Mutations in a minibinder against a Brassica oleracea RNase H domain protein

The target was an RNase H type-1 domain-containing protein from Brassica oleracea.

Target sequence: MTLPSIPGRWCFTDGSWKENDIFSGQGWLSTLEGFDRPLGARNVRACLSPLHVEIEALLWAMECMKNLRQFQVTFATDCSQLVKMVSEPEEWPAFANYLEDIKTLREGFTRSEIIYVPRTQNSRADSLARSVRKQSSFVVHMDQDLPKWFTDQYEYVV

Starting binder sequence: MKKIKLKSKLKKSKLKALGKGEKLTEKDLDPEVQKAIKEAIPDIDLNIVLAQLSLNEDLIVNYKMRYPEDGVVLIIRVENGEIIVELEELEEN

The predicted pose of the binder on its target:
Amino acid sequence: MTLPSIPGRWCFTDGSWKENDIFSGQGWLSTLEGFDRPLGARNVRACLSPLHVEIEALLWAMECMKNLRQFQVTFATDCSQLVKMVSEPEEWPAFANYLEDIKTLREGFTRSEIIYVPRTQNSRADSLARSVRKQSSFVVHMDQDLPKWFTDQYEYVV
Amino acid sequence: MKKIKLKSKLKKSKLKALGKGEKLTEKDLDPEVQKAIKEAIPDIDLNIVLAQLSLNEDLIVNYKMRYPEDGVVLIIRVENGEIIVELEELEEN
């Protein structure tokens, strides 16, 4: 199965949450044919739920894209609930602050699509999020190269 | 410009504040470091960049981003209470 034929820059996002872990992980990877593939991975203190970490990963990716001055981006998530929440924010009062932050960030983009993709099409962001969750210290990594701790433990083909 | 390496030492009070969830800001960079970055990347918002790198004290930071419109690579690390900034010329080929 291939991704939708949406041209331009993509940014794949994923959160990683595990009950009783100290950290939750967040990952993103951005692609544009013919250009560098910047990526990010960071851990945070464990979030309340898997959905919280997915929303925070999307927010972080959007902040990173704006800071890299990429204002026309398709954001991809394997969390269908997140896509629904973004489309119907009034139905989710427990997440109102997060959803307002997303709305505010989107105002700075000339195009920001937030779409669902199957987990099999989001494996790179998923692997980044899971690997950073397992780190023993707080880490933030933003680069075009994969982190050393990732390549030492995972076989990851771009 | 070829390669520039600059450092800013974080005050102990700032390191403790980071542990409480405060963010790095451009004021945590020495003025000469701020000037060097802004000359190389005039539209950069250093508060936003540095906030993305701020989680807690004991943070391991790896930031290396290309700015093709400005022809530079910006590298930021935080080690031993110092913010280390490198600016490199982006190769044309």

Nothing was measured in the lab: all structures and effects were computed by a model.

In the first trial, the binder mutation S54T left predicted binding about the same as that of the baseline, the best design so far and at this point the starting sequence. Neither serine nor threonine at this loop position made steady contact with the target, so the added methyl group had little to act on. S54 was retained.

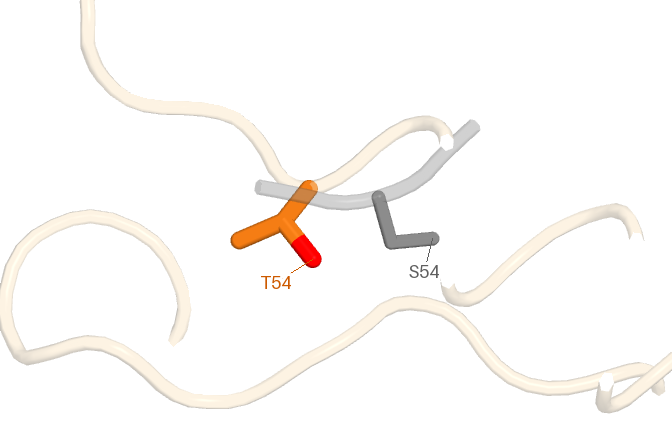
Binder mutation S54T, with the old side chain in gray and the new one in orange; target residues, blue in the close-ups, are too distant to appear here. Each close-up shows one of several predicted models, with close polar atoms joined by dashes; a bond that most other predictions lack is treated as absent in the text.

V49A/N62Q was predicted to bind worse. In the baseline, V49 in binder helix 3 lay against target N67. N62, in binder strand 2, formed backbone hydrogen bonds with target V140 and M142 and touched H141. The model could not place the variant reliably, so the shorter side chain at 49, the longer one at 62, or both could have been responsible.

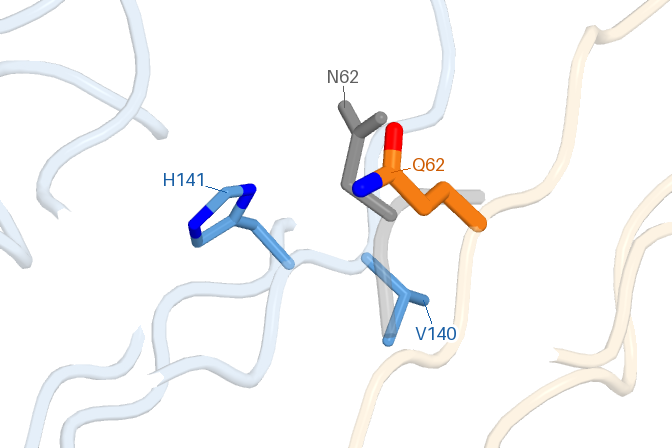
N62Q beside target V140 and H141.

With N62E alone, predicted affinity fell, and the binding position was again uncertain. Glutamate has the same backbone groups for strand pairing, which suggested that the short, neutral asparagine side chain itself suited the site next to target H141. N62 stayed.

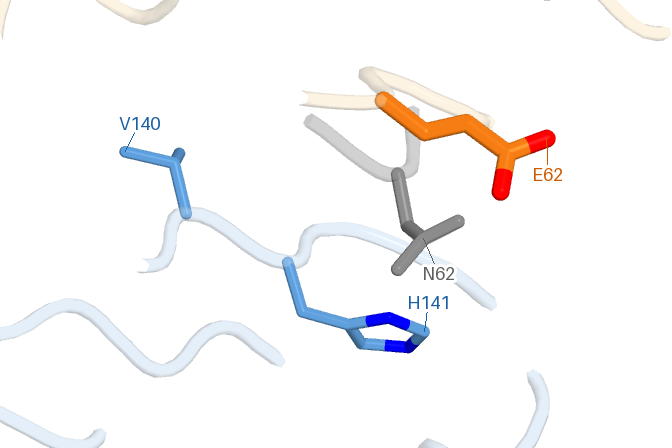
N62E beside target V140 and H141.

K64L/Y67I was computed to be unfavorable. Binder K64 had paired through its backbone with target M142 and rested against the acidic D143, while binder Y67 only grazed target N67, L68 and R69. Removing a positive charge near D143 may have been costly, but without a dependable model of the complex or separate variants, the two mutations could not be disentangled.

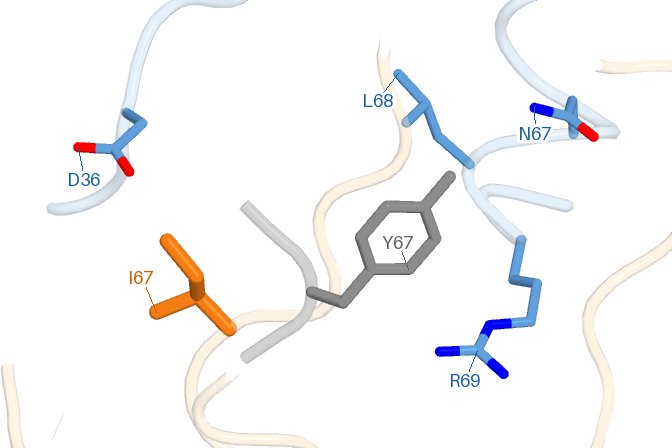
Y67I laid onto the earlier design's pose, with target D36, N67, L68 and R69.

M65T gave a poorer predicted binder. From strand 2, binder M65 had reached into a largely nonpolar patch formed by target P38, L68, M142 and D143. No clear binding arrangement emerged for the variant. Threonine, short and branched close to the backbone, probably could not fill the space that the long, flexible methionine occupied.

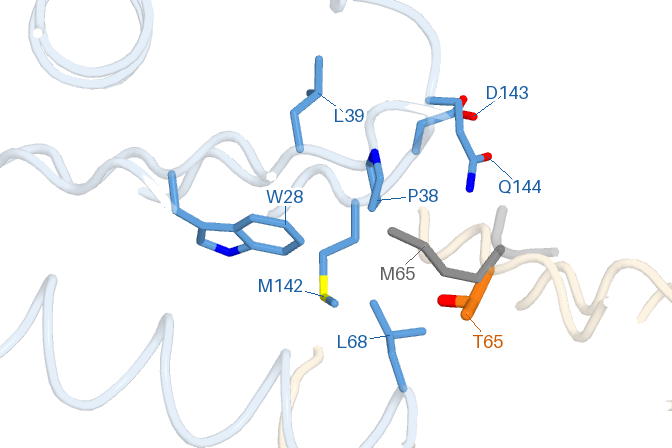
M65T laid onto the earlier design's pose, with target residues including P38, L68, M142 and D143.

By the model, N62V/M65I was less likely to bind. It altered both the binder residue beside target H141 and the one against P38 and L68, and its placement was unreliable. Isoleucine is hydrophobic but branches like threonine, so shape may have mattered at 65, although N62V could also have caused the decline. The starting sequence remained the baseline.

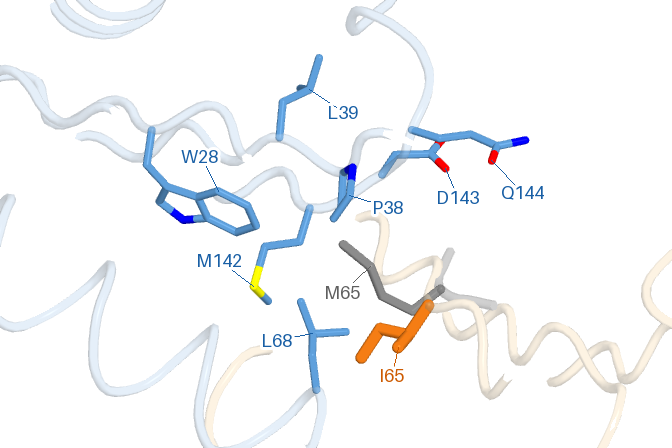
M65I among target residues including P38, L68, M142 and D143.

L59A/K64R was predicted to bind better. Binder loop residue L59 had contacted target F138, V139 and V140, whereas A59 touched only F138. R64 kept the backbone pairing with target M142 and the contact with D143, and binder N62 no longer rested on target H141. Less bulk at 59 may have eased the fit, or arginine's broad charged group may have suited D143, but the contacts did not show which mutation helped. Both entered the baseline.

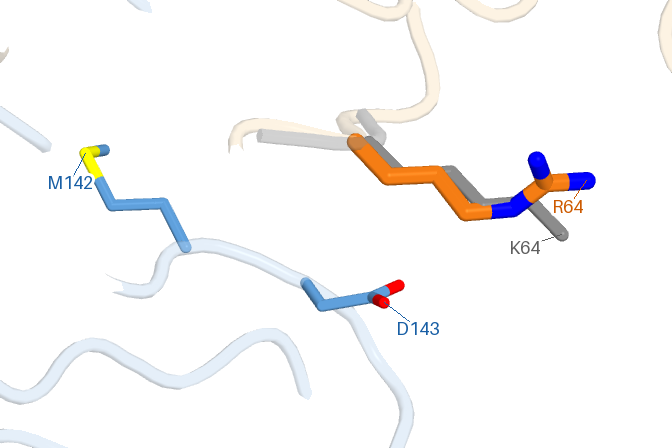
K64R beside target M142 and D143.

Predicted affinity rose sharply with I48S. In binder helix 3, isoleucine had simply leaned on target N67, while serine hydrogen-bonded to it, with backbone atoms also taking part. An asparagine amide offers both donor and acceptor groups, so a small hydroxyl side chain was plausibly a better partner than a bulky hydrocarbon. S48 was carried forward.

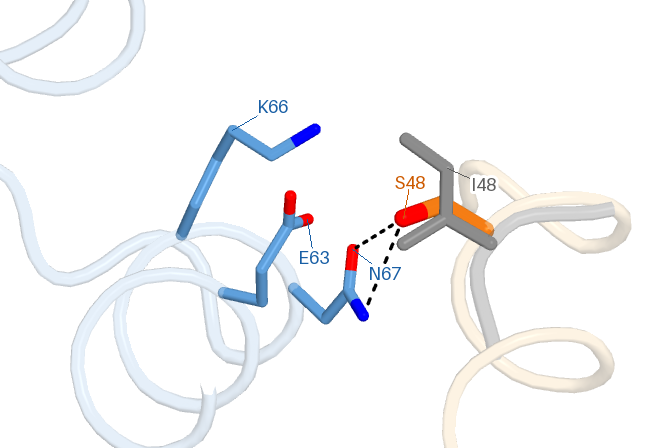
I48S with target E63, K66 and N67.

N62V/D70K was computed to be strongly unfavorable. V62 preserved the backbone pairing with target V140 and M142 and touched H141. Binder loop residue D70 had formed a salt bridge with target R69, but K70 made no lasting contact, and S48 lost its backbone hydrogen bond to target N67. Salt bridges gained from binder D43 to target R69 and from binder R64 to target D143 did not compensate. Reversing the charge near R69 was a plausible cause, though N62V could not be excluded, and neither mutation was kept.

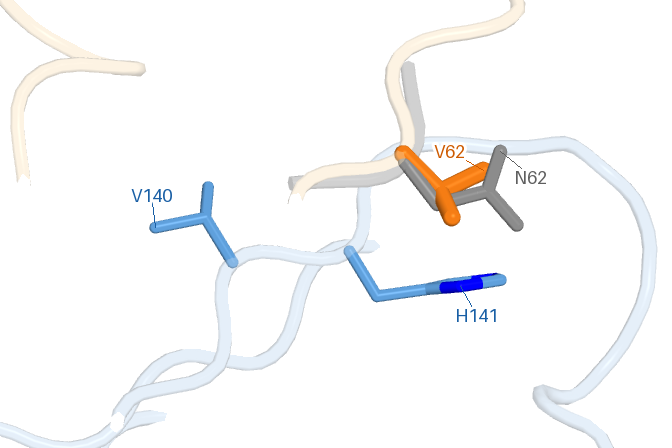
N62V beside target V140 and H141.

E69H made no appreciable difference to predicted binding. Glutamate and histidine in this binder loop both lay at the fringe of target R69, so the negative charge there apparently contributed little. E69 was retained.

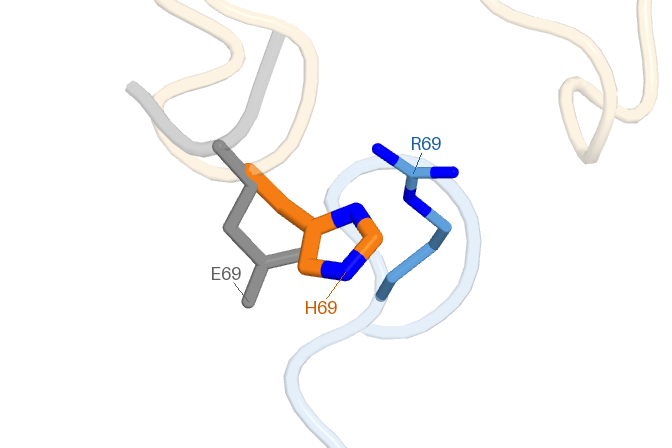
E69H near target R69.

D43Y was likewise computed to be about neutral. Binder loop residue D43 had formed a salt bridge with target R69 in the starting design, but only brushed it in the current baseline, as did tyrosine. The position appeared peripheral, and the baseline was unchanged.

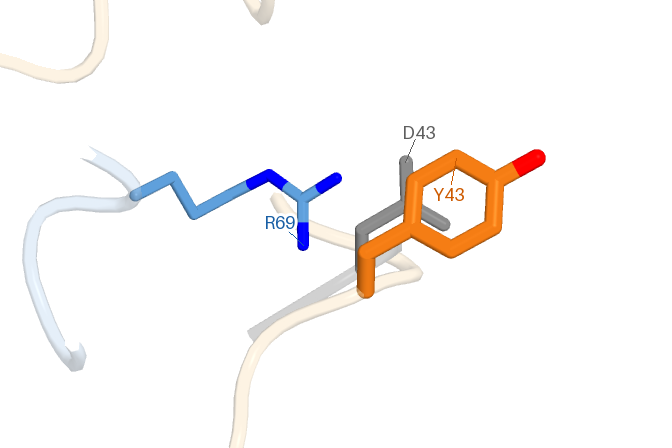
D43Y near target R69.

A59K produced a poorer predicted binder. Lysine contacted target F138 just as alanine had. Elsewhere, binder N62 gained a hydrogen bond to target D143, and S48 lost its backbone hydrogen bond to target N67. The long side chain may have shifted the binder slightly, but the local contacts did not explain the result. A59 stayed.

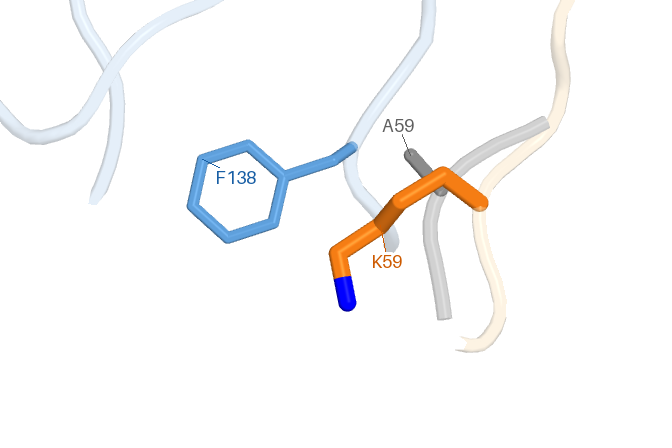
A59K beside target F138.

N56L was predicted to bind far worse. Binder loop residue N56 had lain against target F138, and with leucine the model found no convincing position for the binder. Despite the aromatic neighbor, a bulkier nonpolar side chain seemed to suit this loop poorly.

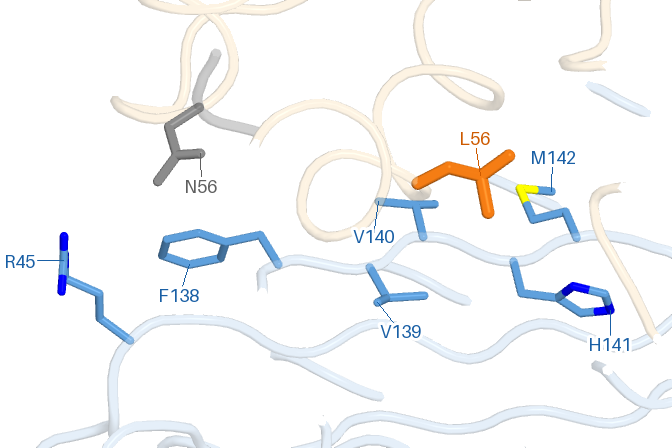
N56L laid onto the earlier design's pose, with target R45 and F138 through M142.

With N56S, predicted affinity was essentially unchanged. Serine maintained the contact with target F138, suggesting that a small polar residue sufficed and that the amide itself was dispensable. It was not adopted.

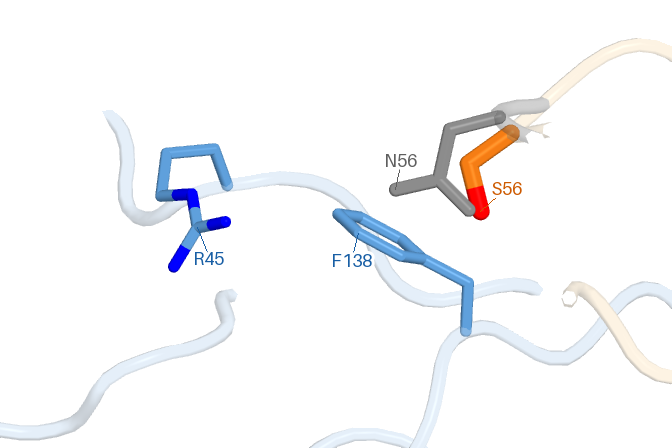
N56S with target R45 and F138.

N56M made the design much less likely to bind, by the model. The complex could not be modelled with confidence, so the fate of the contact with target F138 was unclear. Taken together, the variants at 56 suggested a need for a compact polar side chain, without separating size from polarity. N56 remained.

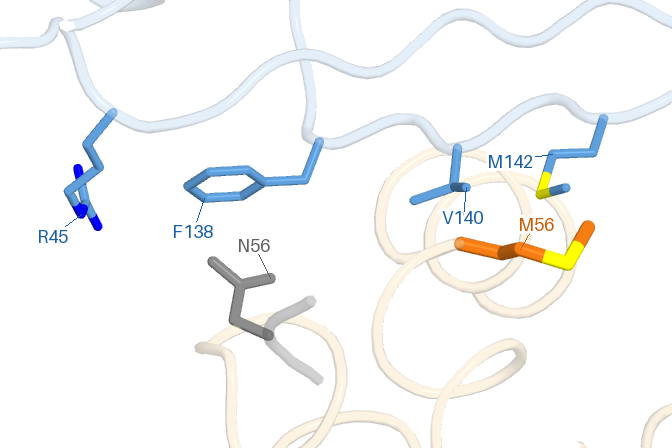
N56M laid onto the earlier design's pose, with target R45, F138, V140 and M142.

Q52S was computed to be favorable. In the baseline, Q52 in binder helix 3 hydrogen-bonded to target W60 and lay against E63. Serine made a backbone hydrogen bond with W60, gave up the E63 contact and added a hydrogen bond to target N67. One helical turn from S48, the shorter side chain probably let the binder helix settle against the target while offering N67 another polar partner. The mutation was kept.

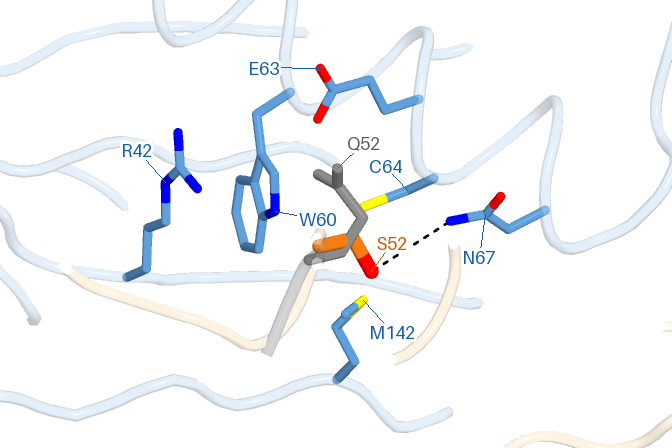
Q52S with target residues including W60, E63, C64 and N67.

The best design overall was I48S/Q52S/L59A/K64R. It was predicted to bind far better than the starting sequence, and its interface was modelled with confidence.

Final binder sequence: MKKIKLKSKLKKSKLKALGKGEKLTEKDLDPEVQKAIKEAIPDIDLNSVLASLSLNEDAIVNYRMRYPEDGVVLIIRVENGEIIVELEELEEN

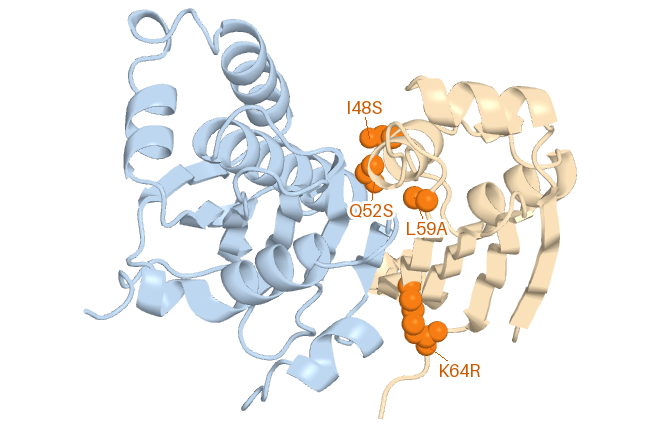
The final complex, with the target in pale blue, the binder in pale orange and side chains that differ from the start as orange spheres.

Overall, the predictions favored a binder strand in which I60, N62 and R64 paired through their backbones with target F138, V140 and M142. Along that strand they favored asparagine at 62, a flexible, unbranched hydrophobic residue at 65 against target P38 and L68, and, less certainly, a positive charge at 64 near target D143. Binder V61, Y63, L53 and L55 covered target V140 and M142, while E57, R66 and D70 formed salt bridges with target R45, D36 and R69, respectively. Most of these supporting residues were never varied. The clearest predicted gains came from serines at binder positions 48 and 52, which hydrogen-bonded to target N67. Near target F138, the model preferred a compact polar residue at 56 and alanine over lysine at 59, while the mutations tried at 43, 54 and 69 mattered little. It disfavored leucine or methionine at 56, glutamate at 62, threonine at 65 and, on evidence from a paired mutation only, a positive charge at 70.